# Redesigning a minibinder against a bacterial four helix bundle protein

The target is a four helix bundle protein from bacteria.

Target sequence: MQNLRNDLSERLLEFAANTIKLGARLGRTAAGRHVAGQLMRSGTSSGANYEEACGAESRPDFIHKLQIVLKEVKEPLYWLRLIQKASLIHPADQNLSALLQEATELANIVAKSIITARTPR

Starting binder: DDDDDDEEEEIRRGFKLLVREFKQKYRQLHDLGDGDRRREKRDLRGIIRFLKRLAEVLVKDSKNPKIAAKIEKLGEKDVRELERLFRKI

Predicted starting complex, target first:
Amino acid sequence: MQNLRNDLSERLLEFAANTIKLGARLGRTAAGRHVAGQLMRSGTSSGANYEEACGAESRPDFIHKLQIVLKEVKEPLYWLRLIQKASLIHPADQNLSALLQEATELANIVAKSIITARTPR
Amino acid sequence: DDDDDDEEEEIRRGFKLLVREFKQKYRQLHDLGDGDRRREKRDLRGIIRFLKRLAEVLVKDSKNPKIAAKIEKLGEKDVRELERLFRKI
């Protein structure tokens, strides 16, 4: 449990940093600035909420915070897909592809963590 | 160059979002019951921790020393402000 929390915390932190850096590459067009803002907001919110969840001292509080994290992690997946589909960054860009995969994996991990936290031992 | 300026500005916006989230929760703190207040204090601590770590990662990842120095100073300023507010709780 503790090692999984530390690993996910680090991955969400790196994810947030990478969404900020990717957003900087979206250019100064109105579409680029809008998508950058939405991507950055959702990417940082998921990480920050997970840090709050790591401080939880009760199971219900932890589960509640993880549900917020799950919702927030799914949002950057939408924006990353939009970047790819609209070619705001070259579709073959490896950093974009890696972030798409990471967002999907993080959402799966958080969803599983919620299921695990709800299950009596 | 222009790419470095875009990165710095996006980082400033990211830090501002976190600071705004902290201050919003902070302003609502005294309206909460004891259990909710305790949870909100933990949330506030979490935001500070995340901001510290985010600034450190962005400094470490930066390949431009001038940008890294600006990120470090901005992060230290924002963290110091939030820690000051937190100590008043």
């Amino acid at each position: 449990m503790q090692n999984l929390r530390n690993d996910l915390s680090e991955r969400l932190l790196e994810f947030a940093a990478n969404t900020i850096k990717l957003g900087a590459r979206l250019g100064r067009t109105a579409a680029g600035r809008h998508v950058a803002g939405q991507l950055m907001r959702s990417g940082t919110s998921s990480g920050a909420n997970y840090e709050e969840a790591c401080g939880a001292e009760s199971r219900p509080d932890f589960i509640h915070k993880l549900q917020i994290v799950l919702k927030e992690v799914k949002e950057p997946l939408y924006w990353l897909r939009l970047i790819q589909k609209a070619s705001l960054i070259h579709p073959a860009d490896q950093n974009l592809s890696a972030l798409l995969q990471e967002a999907t994996e993080l959402a799966n991990i958080v969803a599983k963590s919620i299921i695990t936290a709800r299950t009596p031992r | 160059d222009d790419d470095d300026d875009d990165e710095e500005e996006e980082i400033r916006r990211g830090f501002k979002l976190l600071v705004r989230e902290f201050k919003q929760k902070y302003r609502q703190l005294h309206d909460l019951g004891d259990g909710d207040r305790r949870r909100e204090k933990r949330d506030l601590r979490g935001i500070i921790r995340f901001l510290k770590r985010l600034a450190e990662v962005l400094v470490k990842d930066s390949k431009n020393p001038k940008i890294a120095a600006k990120i470090e100073k901005l992060g230290e300023k924002d963290v110091r402000e939030l820690e000051r507010l937190f100590r008043k709780i």

All structures and outcomes here are computed predictions, and none has been confirmed by experiment.

## The surface around the target's Ile20

The first design makes the change L54P in the binder's second helix, where Leu54 rests against the target's Leu13, Ala16, Ala17 and Ile20. Relative to the starting binder, L54P is predicted to be highly detrimental to binding. The variant has no reliable placement on the target. Proline cannot donate a backbone hydrogen bond, so it probably distorts the helix while also removing a hydrophobic contact. The starting binder remains the working design.

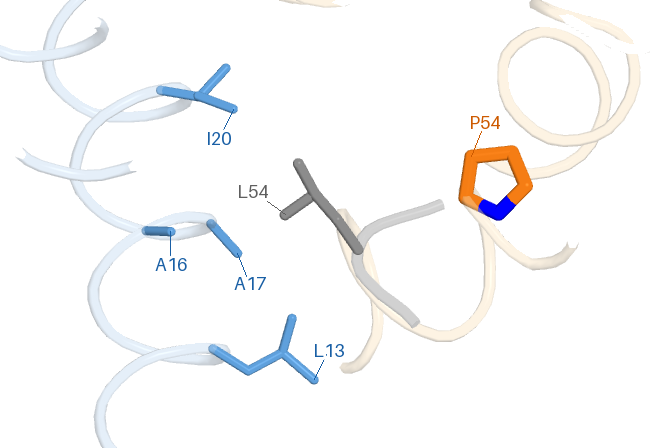
L54P laid onto the earlier pose beside target Leu13, Ala16, Ala17 and Ile20, with the old side chain gray, the new one orange and target residues blue. These views use one predicted model apiece and draw its polar contacts as dashes; the discussion ignores those that don't recur across predictions.

Next comes E10M, in the first helix. The binder's Glu10 lies against the target's Ile20, Gly23, Ala24 and Met40 and forms a salt bridge with its Arg33. Predicted affinity improves over the working design. Met10 gives up that bridge, keeps the other contacts and reaches the target's Ala36. Nearby, binder Ile11 meets target Ile20, and binder Asp2 pairs with target Arg28. This largely nonpolar patch probably suits methionine better than a carboxylate, which is costly to shield from water. E10M is carried forward.

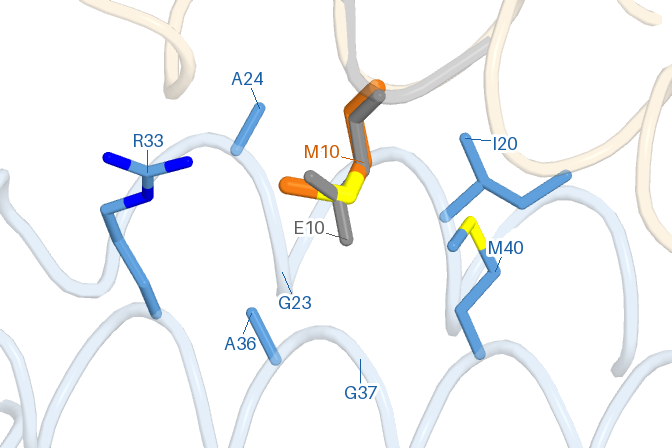
E10M among target Ile20, Gly23, Ala24, Arg33, Ala36 and Met40.

M10E/D61E returns glutamate to that patch and lengthens the binder's Asp61, which pairs with the target's Lys21 close to its Glu14. In the model, the pair of changes seems to hurt. Glu10 regains target Arg33 but loses Ala36, while Glu61 keeps the neighbors aspartate had. Given the previous design, losing methionine is the likelier cause. Neither change is kept.

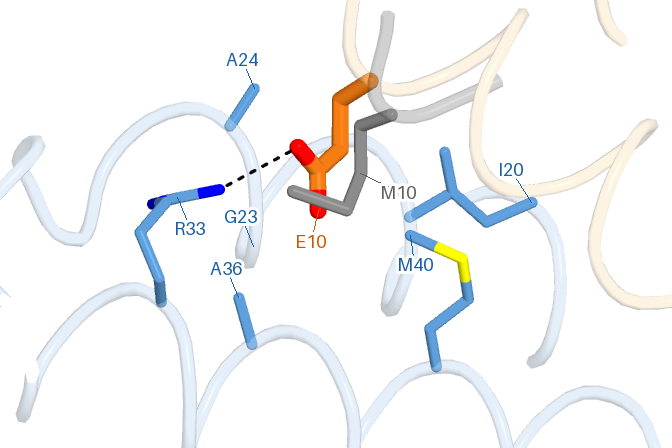
M10E with target Ile20, Ala24, Arg33, Ala36 and Met40.

D3K/M10L/I11M/I47M replaces Met10 and Ile11, both touching target Ile20, along with Asp3, which has no steady partner, and Ile47, which grazes target Glu52. In the modelled complex, this variant binds far less favorably than the working design. No dependable pose emerges. Hydrophobic side chains differ in shape, which may matter here, but no single change can be blamed. All are dropped.

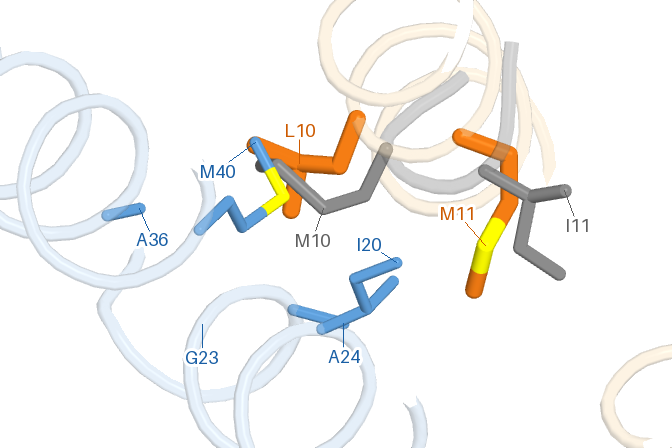
M10L and I11M beside target Ile20, Gly23, Ala24, Ala36 and Met40.

## The binder's tip and the middle of the interface

D1Q alters the binder's first residue, a loop aspartate with no lasting target contact. Compared with the working design, the variant shows essentially no change in predicted affinity. Gln1 also finds no partner. The target's Arg28 loses its bridge to binder Asp2 and leans on binder Asp6, suggesting that the lost bridge matters little. Asp1 stays.

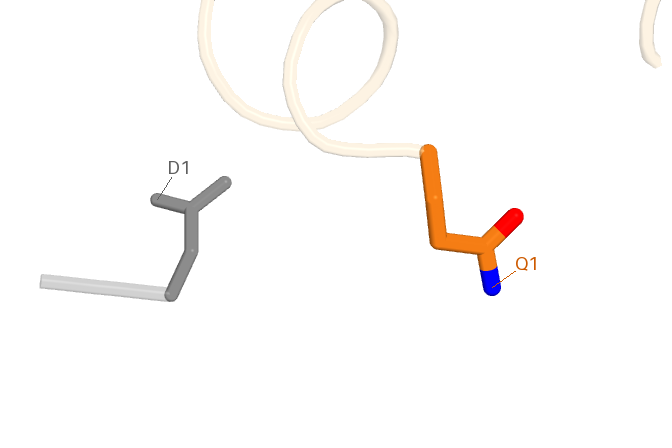
D1Q, with the old binder laid onto the new pose and no target residue near enough to draw.

L17H/V57L changes both contacting helices. Leu17 lies against the target's Met40 and Arg41, and Val57 against its Leu13. This binder is predicted to engage the target much more tightly than the working design does. His17 keeps leucine's contacts and adds hydrogen bonds to the target's Ser45 and the backbone of its Arg41. Leu57 extends across target Leu13, Glu14 and Ala17, and binder Leu18 now meets target Thr44. Well-placed hydrogen bonds and fuller packing could both contribute, though their shares cannot be separated. Both changes join the working design.

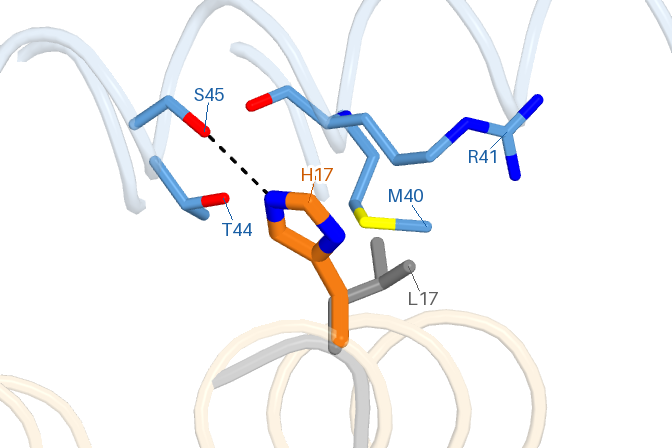
L17H with target Met40, Arg41, Thr44 and Ser45.

I11A/I47V shrinks two binder isoleucines that only brush the target, Ile11 at Ile20 and Ile47 at Glu52. The pair is expected to be strongly detrimental to binding. The binder shifts: its Met10 loses target Gly23 and Ala36, and its Asp6 loses the bridge to target Arg28. Ala11 and Val47 themselves make only faint contacts. One or both isoleucines may support the binder's own helix arrangement, and both are retained.

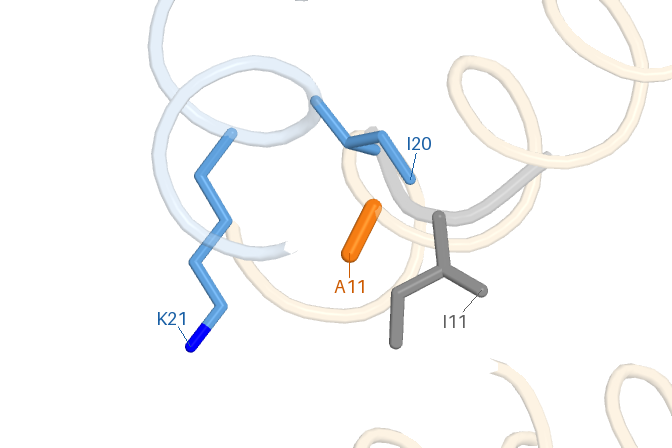
I11A near target Ile20 and Lys21, with the old binder laid onto the new pose.

In I11V/R39G/D43N/F50L, Ile11 and Arg39 start with light contacts to target Ile20 and Asp61, respectively. Asp43 bridges to the target's Lys65 beside its Glu52, and Phe50 covers target Leu13, Ala16, Thr44, Gly47, Ala48 and Glu51. Computed affinity falls sharply versus the working design. Leu50 reaches only target Leu13 and Ala48, and Asn43 loses the salt bridge. Either loss could matter, as could glycine loosening the second helix. The set is discarded.

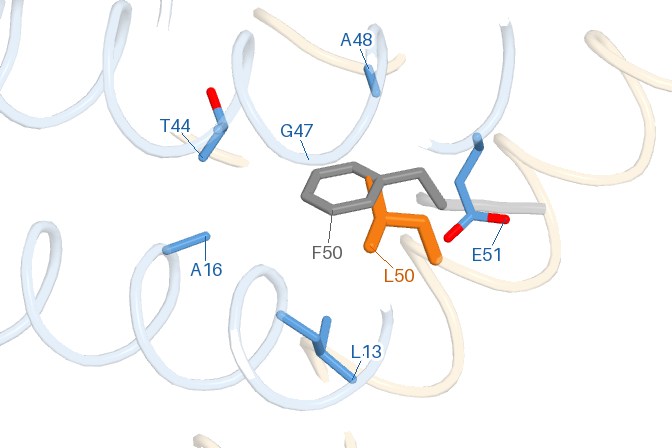
F50L against target Leu13, Ala16, Thr44, Gly47, Ala48 and Glu51.

## The rim at the target's Lys21 and Arg28

D6A/D61Q removes the binder charges that pair with the target's Arg28 and Lys21, respectively. These changes seem to do little to predicted binding. Ala6 keeps a contact with target Ala24, while Gln61 lies along Lys21 and hydrogen bonds to it. Salt bridges at an interface's edge compete with water, which may explain why these are dispensable. The working design stands.

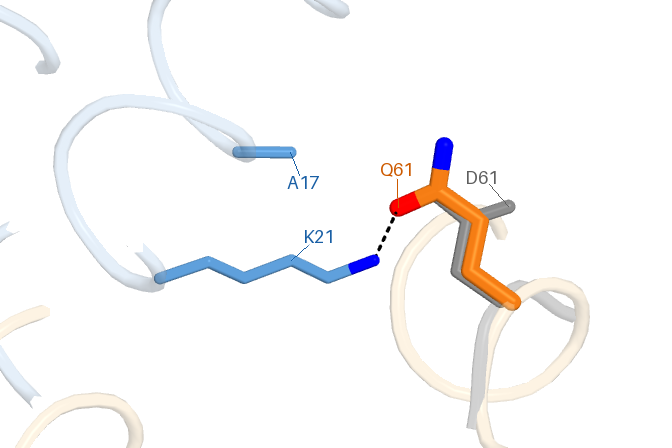
D61Q beside target Ala17 and Lys21.

D6A/R12K again removes the partner of target Arg28, and also replaces binder Arg12, which has no steady contact. In the computed complex, the variant binds about as favorably as the working design. Ala6 still touches target Ala24 and Lys12 stays unengaged, further suggesting that the Arg28 bridge adds little. Neither change is adopted.

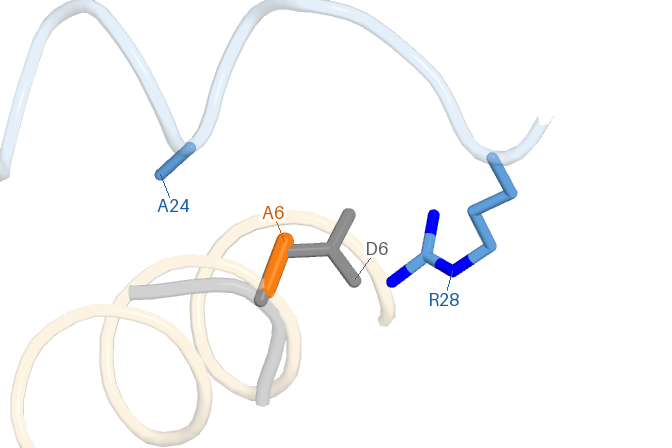
D6A beside target Ala24 and Arg28.

## From the target's Leu13 to its acidic patch

H17W/F50H exchanges two binder rings: His17, hydrogen bonded to target Arg41 and Ser45, and Phe50, seated over target Gly47 and Ala48. Compared with the working design, this binder shows a large loss of predicted affinity. Trp17 touches Arg41 but makes neither hydrogen bond. His50 keeps much of phenylalanine's footprint and bonds to the backbone of target Thr44. Tryptophan may be too bulky for its site, or histidine too polar for the other. Both are rejected.

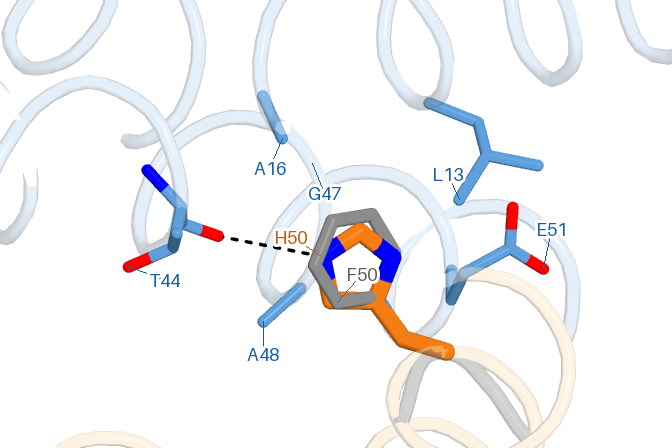
F50H with target Leu13, Thr44, Gly47, Ala48 and Glu51.

F50L now appears alone, replacing the ring that stretches from target Leu13 to Glu51. This binder is modelled to engage the target far less tightly than the working design does, and it has no convincing docked position. Small target residues such as Gly47 and Ala48 probably leave a flat surface that a broad ring covers better than leucine. F50L could thus account for the earlier loss in the design that included it. Phe50 stays.

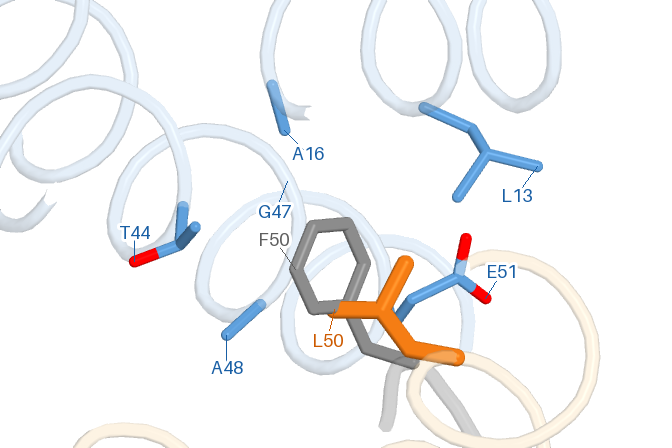
F50L over target Leu13, Ala16, Thr44, Gly47, Ala48 and Glu51.

E7F/R39F/R42N/L54K follows. Glu7 skims target Lys21 and Ala24, Arg39 skims target Asp61, Arg42 pairs with target Glu57, and Leu54 rests on target Leu13 and Ala17. The combination is predicted to be very damaging to binding, and leaves no trustworthy pose to inspect. Placing lysine on a hydrophobic surface is one plausible cause, and removing positive charges near target acids is another. None of the changes is kept.

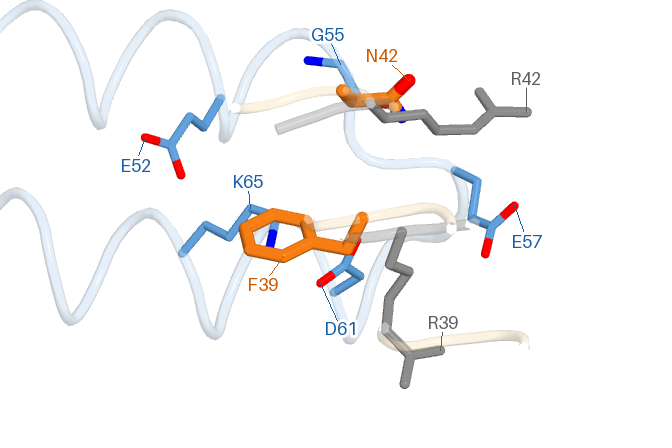
R42N and R39F laid onto the earlier pose near target Glu52, Gly55, Glu57, Asp61 and Lys65.

In R13Q/E21M/Q24R/G46A, the binder's Arg13 initially bonds to the backbone of target Arg33 but sits near the like charge of target Arg41. Glu21 hydrogen bonds to target Ser45, Gln24 has no steady partner, and Gly46 grazes target Glu51. Predicted affinity rises above that of the working design.

Gln13 only brushes target Met40, Met21 rests against Ser45, Arg24 stays free, and Ala46 fits against target Glu51 and Glu52. Reduced repulsion, added packing and alanine's preference for helices may all help, though none is isolated. All four changes are carried forward.

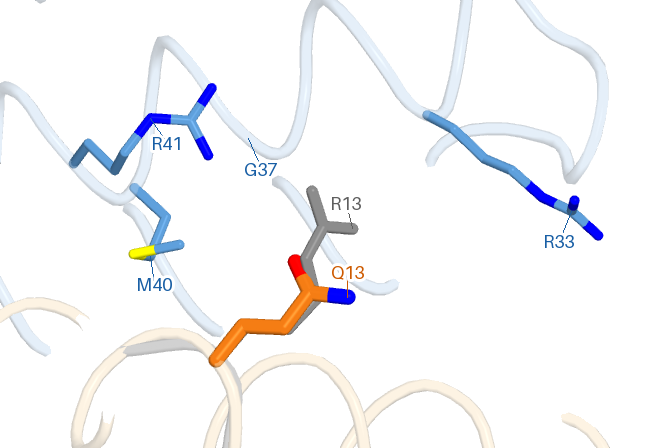
R13Q with target Arg33, Gly37, Met40 and Arg41.

## The edge around the target's Lys21 and Ala24

D6A/D61Q returns in this new background, where the aspartates still pair with target Arg28 and Lys21. The changes seem to make no real difference in the model. As before, Ala6 touches target Ala24 and Gln61 hydrogen bonds to Lys21, so neutral contacts apparently suffice. The aspartates remain.

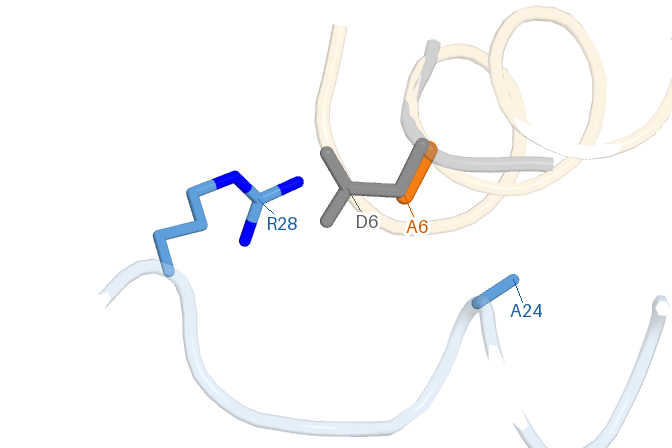
D6A near target Ala24 and Arg28.

E7L replaces a binder glutamate that just reaches the target's Ala24. In the predicted complex, the variant binds about as favorably as the working design. Leu7 settles against target Lys21 and Ala24, but the extra contact brings no evident benefit, perhaps because this edge remains exposed to water. Glu7 is retained.

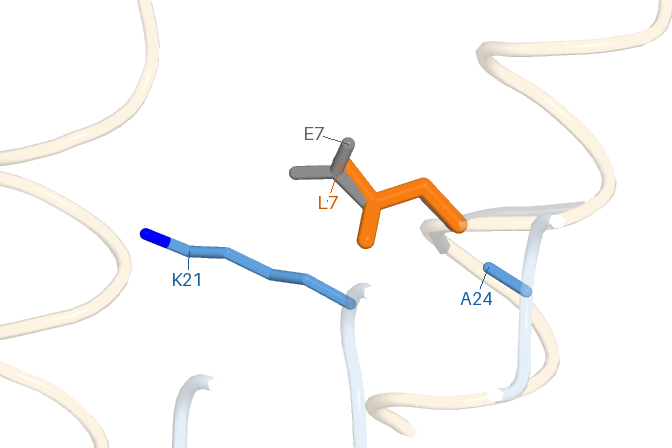
E7L beside target Lys21 and Ala24.

E7L/K77A combines that change with one in the binder's third helix, where Lys77 has no steady target contact. Against the working design, computed affinity is essentially unchanged. Leu7 makes the same contacts and binder Met21 now touches target Ala48, while Ala77 appears to lie outside the interface. Neither change is taken up.

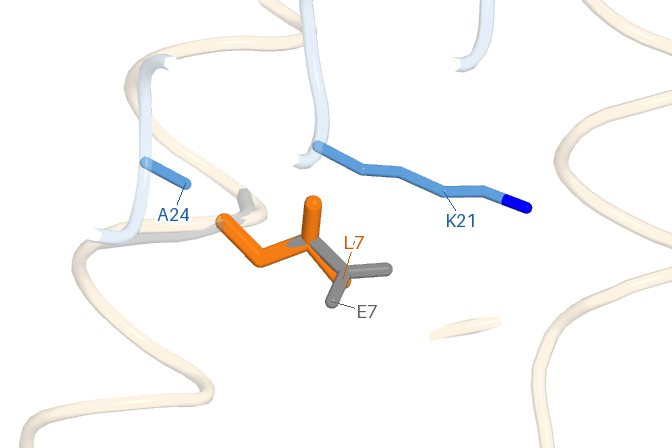
E7L, from the E7L/K77A design, with target Lys21 and Ala24.

R12K/D61Q alters the binder's unengaged Arg12 and its Asp61, the partner of target Lys21. This binder is expected to engage the target about as tightly as the working design does. Lys12 finds no partner, and Gln61 again trades the salt bridge for a hydrogen bond and packing, which probably compensate. The working design is unchanged.

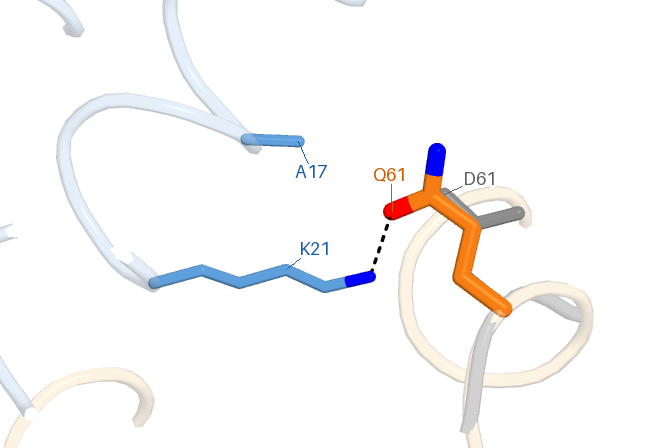
D61Q near target Ala17 and Lys21.

## The whole interface

The best design carries E10M/R13Q/L17H/E21M/Q24R/G46A/V57L. Its complex is confidently modelled, and it is predicted to bind far better than the starting binder.

Final sequence: DDDDDDEEEMIRQGFKHLVRMFKRKYRQLHDLGDGDRRREKRDLRAIIRFLKRLAELLVKDSKNPKIAAKIEKLGEKDVRELERLFRKI

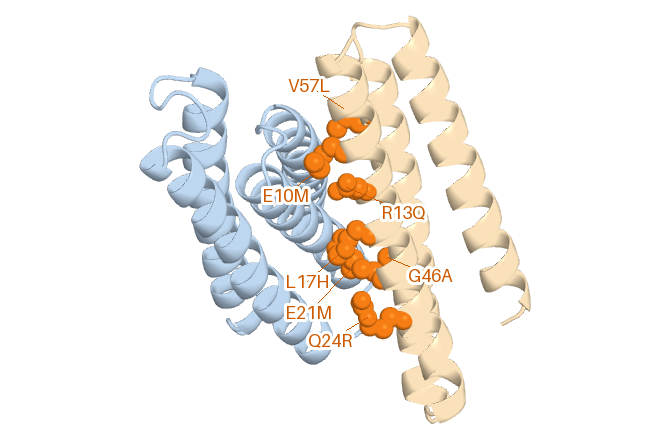
The final complex, with the target pale blue, the binder pale orange and side chains that differ from the start as orange spheres.

The predictions favor a binder with nonpolar anchors on two helices. The clearest cases are Met10 on the target's Ile20 and Met40 patch, Phe50 over its Gly47 and Ala48, and Leu54 beside its Leu13 and Ala17. Changes made in groups also support hydrogen-bonding His17 together with the longer Leu57, and uncharged residues at binder positions 13 and 21 together with alanine at 46.

Around these anchors, binder Arg42, Asp43 and Arg53 pair with opposite charges on the target, although their individual worth is untested. Binder positions 6, 7 and 61 tolerate losing their charge. The predictions argue against proline at 54, a return to glutamate at 10 and leucine at 50. Less directly, they also disfavor charge at 54, tryptophan at 17 combined with histidine at 50, and shrinking Ile11 and Ile47 together, even though those isoleucines touch little of the target.